# Side-chain replacements in a minibinder against a Halomonas MvaT protein

The target was the MvaT DNA-binding domain-containing protein from Halomonas.

Target sequence (possibly one domain of the protein): MSLLSEYLLKEQQLKELDDELKAMESDTQFQADLAFKTRLDTLMADFDKHTADVVALLESLPEPTPTPTAPTASPDTPAAPSDGHRKRKTRVYENPHTGERIETRSANHKTLKAWKAEHGAETVEAWVLPADS

Starting binder sequence: SRAMARRILDMLRFFIANFRNLIRRSEGGNRRVRLLRRRLERINRFIERDARELDRAIRRGDERRSEVLVKRSAMHIMLGGVVAIFLIEAMAAQ

Modelled complex:
Amino acid sequence: MSLLSEYLLKEQQLKELDDELKAMESDTQFQADLAFKTRLDTLMADFDKHTADVVALLESLPEPTPTPTAPTASPDTPAAPSDGHRKRKTRVYENPHTGERIETRSANHKTLKAWKAEHGAETVEAWVLPADS
Amino acid sequence: SRAMARRILDMLRFFIANFRNLIRRSEGGNRRVRLLRRRLERINRFIERDARELDRAIRRGDERRSEVLVKRSAMHIMLGGVVAIFLIEAMAAQ
Repeated sequence: MSLLSEYLLKEQQLKELDDELKAMESDTQFQADLAFKTRLDTLMADFDKHTADVVALLESLPEPTPTPTAPTASPDTPAAPSDGHRKRKTRVYENPHTGERIETRSANHKTLKAWKAEHGAETVEAWVLPADS
Repeated sequence: SRAMARRILDMLRFFIANFRNLIRRSEGGNRRVRLLRRRLERINRFIERDARELDRAIRRGDERRSEVLVKRSAMHIMLGGVVAIFLIEAMAAQ
């Protein structure tokens, strides 16, 4: 008996999904987003670019890391022997494309290296999460 | 060409407005949304500068500068556009 009940339930779910898709198509904001994507696709075609090419460019660009307010004096006091081991504390990275998270102390992490190869080191560096509880 | 420069300037203004709207709509999102929003904000600042510089170059009739800015602007629009698509997808997934 549950088989027929399951079939009818799934049929109803399909109808509900179809109705949701139609409502999305009539959504004014969705239409604006679609128009935006269409113009972007046209521009990319005009310059002979695919999304993958642009993603690669994003990953290759030097993003301004917050290099800056370089810690000045005190860190040298510990006489940090941080040559190739100039790691800070453990960093947590979250990939905004997949939502996948990794925790690593160095650039040797295989997943982090794969992300850098795919998205660019500067972009992956921007994925670092603040240290929370 | 002047026609291409004007077309790119119009695109810059169109995308600036859309990116500002998207940045505003994405406020208060989850961690992924916040990261993408911040990246789009940075790119949009470059695009806003591009629009001012290209507009100036067109007004001055500086064709060589306009051609350089057209290519730079198109690059920035494509970068921001792809980030914006990821942001829209992330907002839908939260």

All structures and outcomes described here were computed by structure prediction, and none was measured in a binding experiment.

Trial 1. R32Y/A74T/V83Y ranked far lower than the starting design, which remained the running best. In the starting binder, Arg32 on helix 2 had no stable contact with the target, while Ala74 and Val83 on helix 3 rested against the target's Phe47 and Leu58, respectively. The variant could not be placed reliably on the target, so its contacts were unknown. Enlarging these small interface residues may have crowded the hydrophobic surface, but no single replacement could be blamed.

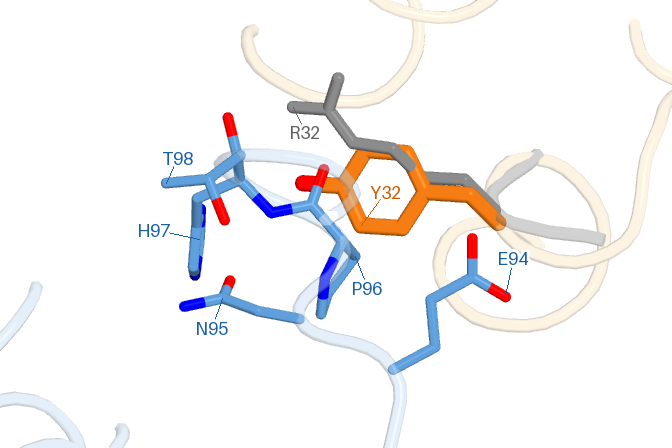
Close-up of R32Y with target residues Glu94, Asn95, Pro96, His97 and Thr98, showing the old side chain in gray, the new one in orange and the target's residues in blue. Throughout, dashed lines are the polar contacts of just the one model drawn; the text follows the consensus of the predictions, so the two can differ.

Trial 2. N21R/L36D/F86M gave a predicted loss and was set aside. The binder's Asn21 had only grazed target Gln29, its Leu36 had no steady partner, and its Phe86 had lain against target Val55. The variant's binding arrangement was uncertain. Trading an aromatic ring for flexible methionine could have loosened the packing, and aspartate, a poor helix former, could have unsettled helix 2.

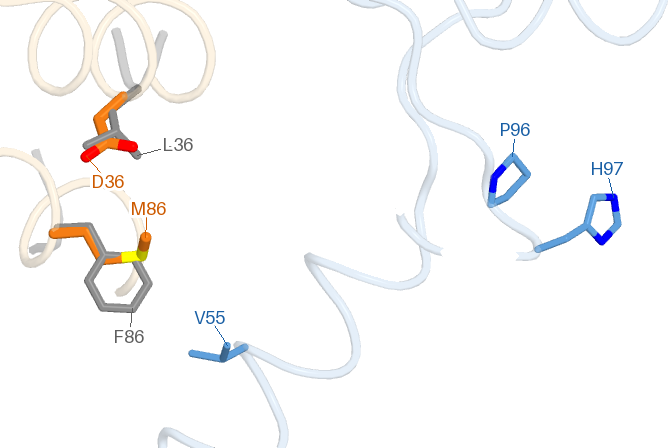
Close-up of F86M and L36D with target residues Val55, Pro96 and His97.

Trial 3. A74L was predicted to be severely damaging and was dropped. Alanine's methyl group had sat against target Phe47, whereas leucine yielded no dependable model of the complex. Both side chains are hydrophobic, so size was the likely problem. This made A74T a plausible contributor to the loss in trial 1, without clearing the replacements that accompanied it.

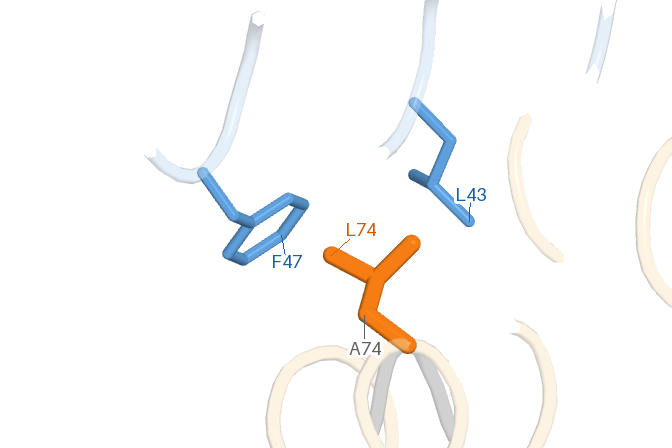
Close-up of A74L with target residues Leu43 and Phe47.

Trial 4. M11E ranked higher and became the running best. Methionine on helix 1 had leaned on target Leu43, while glutamate formed a salt bridge with target Arg39. The binder also shifted, bringing its Phe14 against target Ala35 and drawing its Met78 away from target Leu43 and Phe47. Pairing a negative side chain with the arginine probably outweighed the lost hydrophobic contacts, although the repositioning may have contributed too.

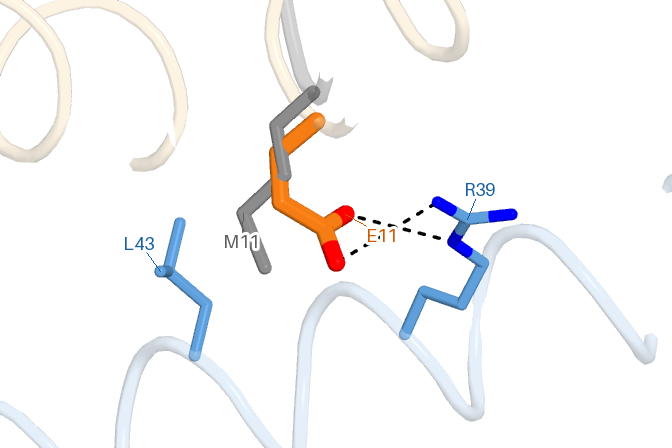
Close-up of M11E with target residues Arg39 and Leu43.

Trial 5. With A74S, predicted affinity was lower, so alanine stayed. Serine still touched target Phe47, but the binder moved on the target. Serine is only a little larger than alanine, and its hydroxyl is costly to bury without a hydrogen-bond partner. Together with the leucine and threonine variants, this suggested that position 74 needed a side chain both small and nonpolar.

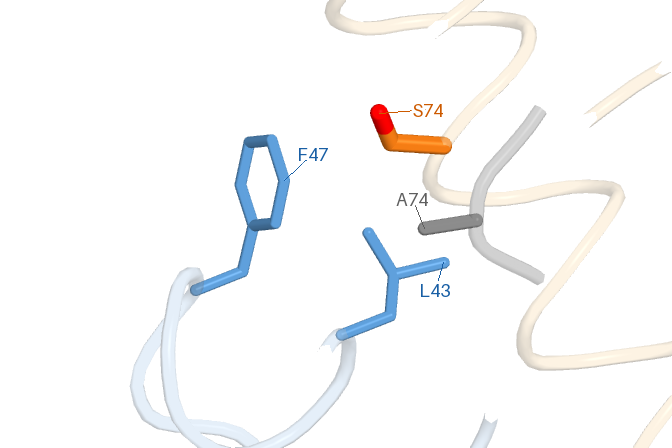
Close-up of A74S with target residues Leu43 and Phe47.

Trial 6. F15S/R25M/I85V produced a large predicted loss and was discarded. In the running best, Phe15 on helix 1 nestled among the target's Phe36, Arg39 and Leu40. Binder Arg25 hydrogen-bonded to target Gln29 and paired with Asp33, and binder Ile85 on helix 3 met target Phe36 and Lys37. No trustworthy placement emerged for the variant. Shrinking the side chains around target Phe36 was a plausible cause, though the simultaneous removal of a charge could not be separated from it.

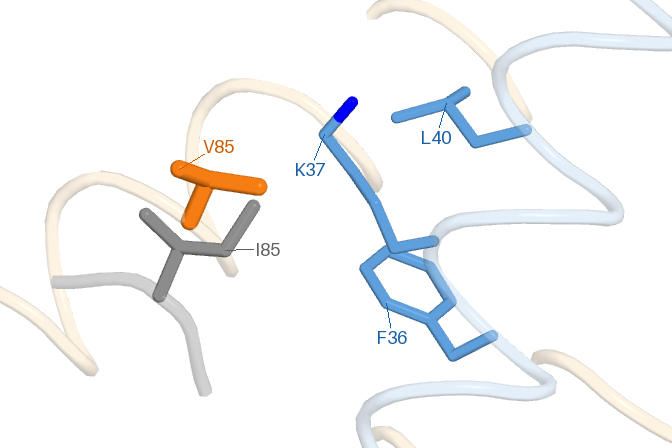
Close-up of I85V with target residues Phe36, Lys37 and Leu40.

Trial 7. I8V/F14Y/I77V was predicted to be tolerated, leaving the running best unchanged. Val8 lacked isoleucine's contact with target Phe47, while Val77 still reached target Leu43. Tyr14 stayed against target Phe36 and Arg39, giving up Ala35 but adding a hydrogen bond to the Phe36 backbone. As the binder shifted, its Met78 regained target Leu43 and Phe47, and its Arg7 lost a salt bridge to target Asp46. These conservative replacements may each have mattered little, or their effects may have cancelled.

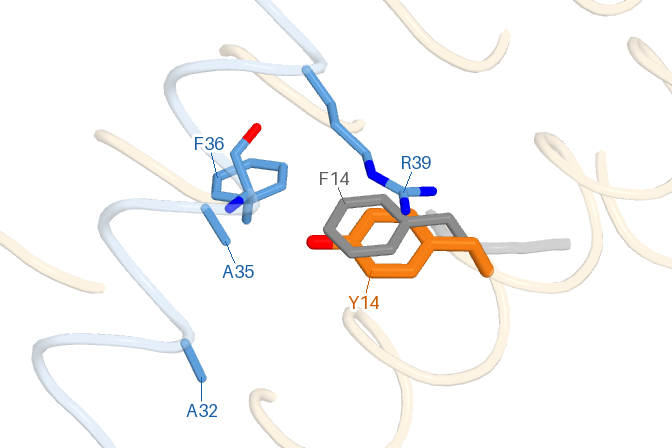
Close-up of F14Y with target residues Ala32, Ala35, Phe36 and Arg39.

Trial 8. F15V ranked lower and was not kept. Where phenylalanine had spanned the target's Phe36, Arg39 and Leu40, valine merely brushed Phe36. The binder settled differently, its Ile88 meeting target Asp33 and its Phe14 leaving target Ala35. Hydrophobicity alone seemed insufficient at position 15, which apparently needed the reach of a large side chain. That reading also fitted the serine in trial 6.

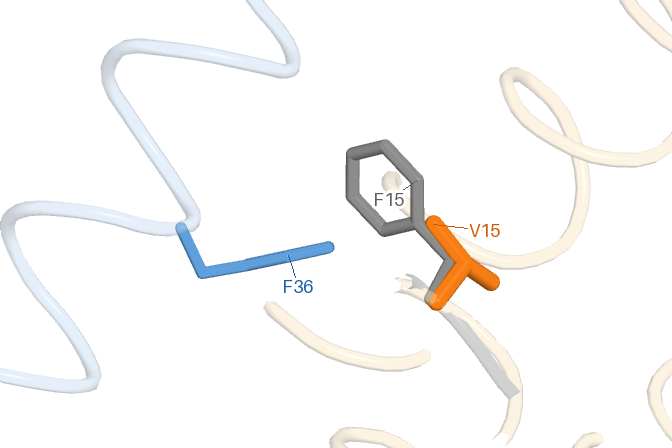
Close-up of F15V with target residue Phe36.

Trial 9. R25H left predicted affinity about the same, and arginine was retained. Histidine made no lasting contact with the target, giving up the hydrogen bond and packing with Gln29 and the salt bridge with Asp33. Binder Ala84 also parted from target Phe36. Polar contacts near the edge of an interface compete with water, which may explain why these could be lost at so little cost.

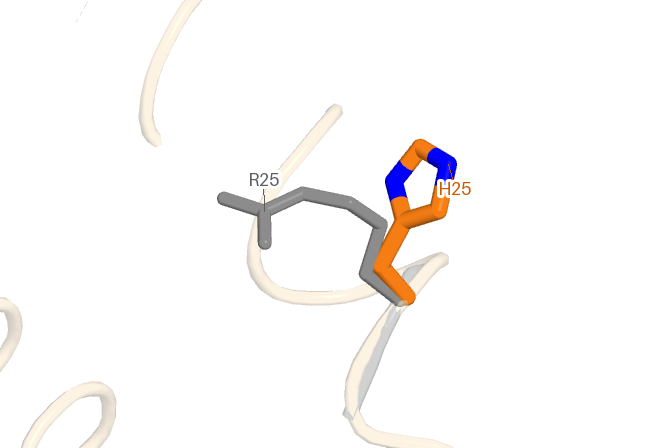
Close-up of R25H, with no target residue near enough to be drawn.

Trial 10. I8L ranked about level with the running best and was not adopted. Isoleucine on helix 1 had rested on target Phe47, whereas leucine only skimmed target Leu43. Binder Phe14 lost target Ala35, and the binder's own Arg39 lost a salt bridge to target Glu63. As with valine in trial 7, the contact between position 8 and Phe47 appeared dispensable.

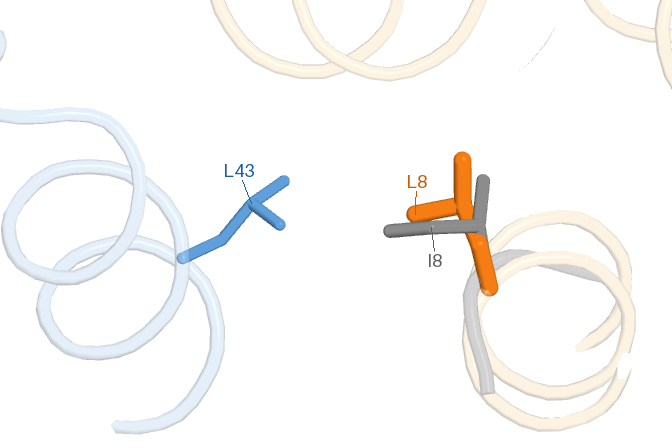
Close-up of I8L with target residue Leu43.

Trial 11. M75Y was predicted to be damaging, so methionine remained. On helix 3, it had fitted against target Leu57, which tyrosine scarcely touched. A flexible methionine can mould itself to an aliphatic neighbour, and the rigid ring probably could not take up the same position despite its greater size.

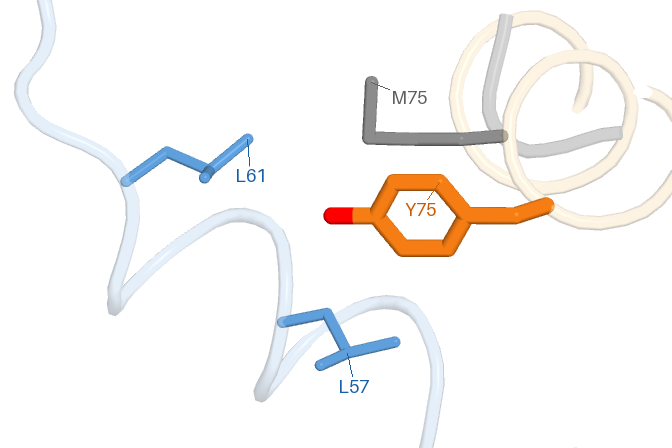
Close-up of M75Y with target residues Leu57 and Leu61.

Trial 12. D10N made no appreciable difference to the ranking and was not carried forward. Aspartate and asparagine alike made only glancing contact with target Arg39. Elsewhere, binder Phe14 left target Ala35, and binder Arg39 lost its salt bridge to target Glu63. Negative charge seemed unimportant at this helix 1 position, perhaps because the neighbouring Glu11 already paired with the target's arginine.

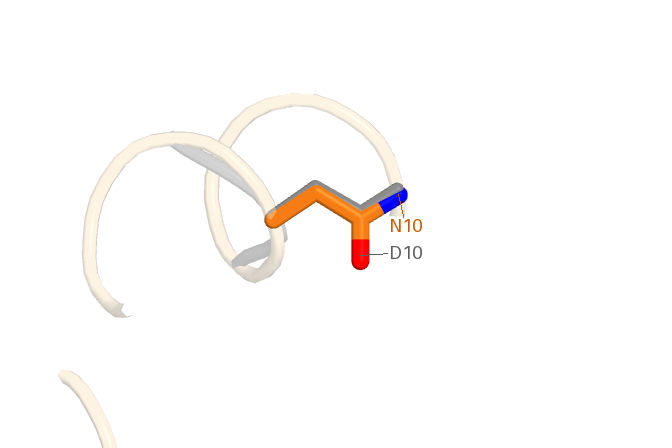
Close-up of D10N, with no target residue near enough to be drawn.

Trial 13. N18Y brought a predicted gain and joined M11E in the running best. Asparagine on helix 1 had touched only target Phe36. Tyrosine kept that contact, extended over target Ala32 and Asp33, and hydrogen-bonded to Asp33. A broad ring with a polar tip probably suited this stretch of target helix, where nonpolar surface adjoined a carboxylate.

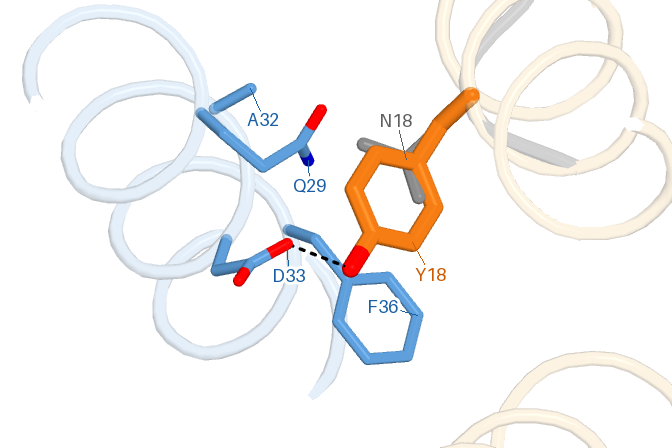
Close-up of N18Y with target residues Gln29, Ala32, Asp33 and Phe36.

Trial 14. L35R/I43F/K71Q was predicted to be advantageous, and all three replacements entered the running best. None of the old side chains had engaged the target steadily. On helix 2, Arg35 now formed a salt bridge with Glu63 in a target loop, and Phe43 reached target Leu58. On helix 3, Gln71 lay against target Phe47. Binder Arg39 also gained packing with target Leu58 and Glu63, as did binder Leu79 with target Val54. The wider interface probably explained the gain, but the share of each replacement was unknown.

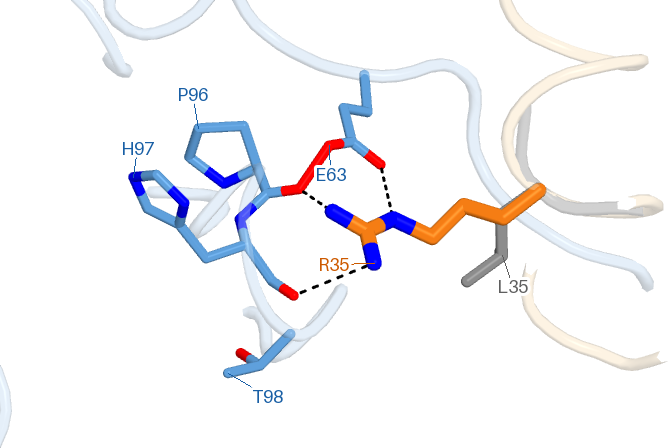
Close-up of L35R with target residues Glu63, Pro96, His97 and Thr98.

Trial 15. For M78A, predicted affinity was essentially unchanged, and the running best kept methionine. Alanine on helix 3 touched the same target residues, Met44, Lys49 and Val54. The binder shifted so that its Met4 met target Phe47 and its Glu11 met target Leu43, while its Phe86 left target Leu58. This adjustment may have compensated for the smaller side chain.

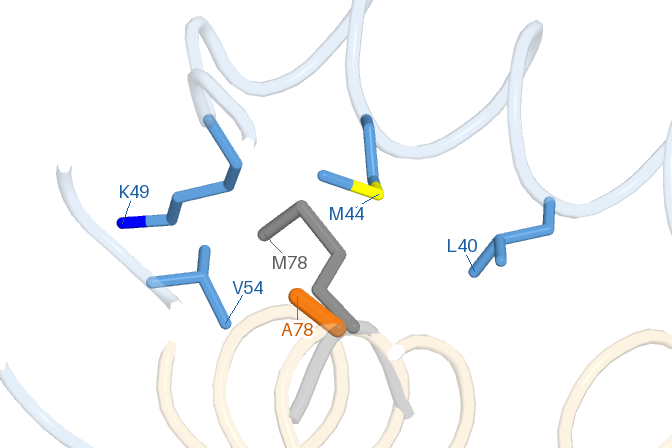
Close-up of M78A with target residues Leu40, Met44, Lys49 and Val54.

Trial 16. R25K was predicted to be tolerated but did not displace the running best. By then, Arg25 merely rested against target Gln29, and lysine hydrogen-bonded to that residue instead. Binder Phe43 gained contact with target Leu61, while binder Ile85 lost target Lys37. Like histidine earlier, lysine suggested that little depended on the exact side chain here.

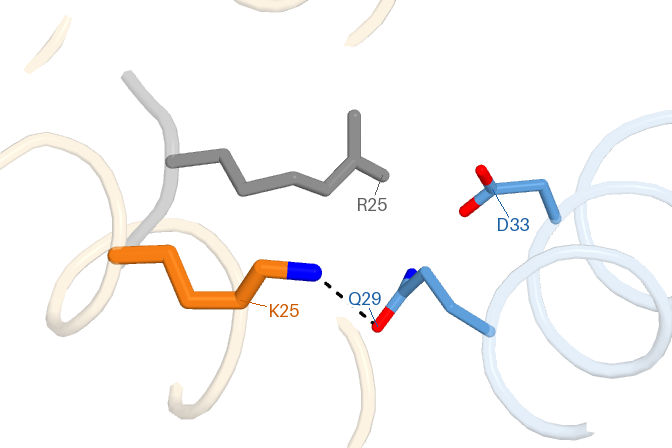
Close-up of R25K with target residues Gln29 and Asp33.

The best design overall came from trial 14. It carried M11E/N18Y/L35R/I43F/K71Q, ranked far higher than the starting design, and had a confidently predicted interface.

Final binder sequence: SRAMARRILDELRFFIAYFRNLIRRSEGGNRRVRRLRRRLERFNRFIERDARELDRAIRRGDERRSEVLVQRSAMHIMLGGVVAIFLIEAMAAQ

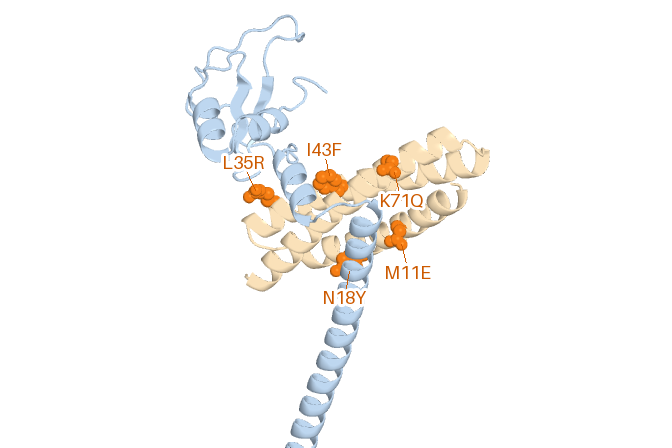
The whole final complex, with the target in pale blue, the binder in pale orange and the side chains that differ from the start as orange spheres.

Against this target, the predictions favored hydrophobic packing bordered by complementary polar groups. On binder helix 1, that meant a large nonpolar side chain such as Phe15 against target Phe36, a tyrosine at 18 reaching target Asp33, and a glutamate at 11 facing target Arg39. On helix 3, they favored small, nonpolar Ala74 against target Phe47 and flexible Met75 against target Leu57. Arg35, Phe43 and Gln71 were favored as a group, facing target Glu63, Leu58 and Phe47, respectively.

Binder positions 8, 10, 25 and 78 accepted the single replacements tried, and 14 and 77 accepted conservative ones in combination. The predictions argued against adding bulk or polarity at 74, shrinking 15, or placing tyrosine at 75. Replacements at 83, 85 and 86 appeared only in lower-ranked combinations, so keeping their hydrophobic valine, isoleucine and phenylalanine was the cautious reading.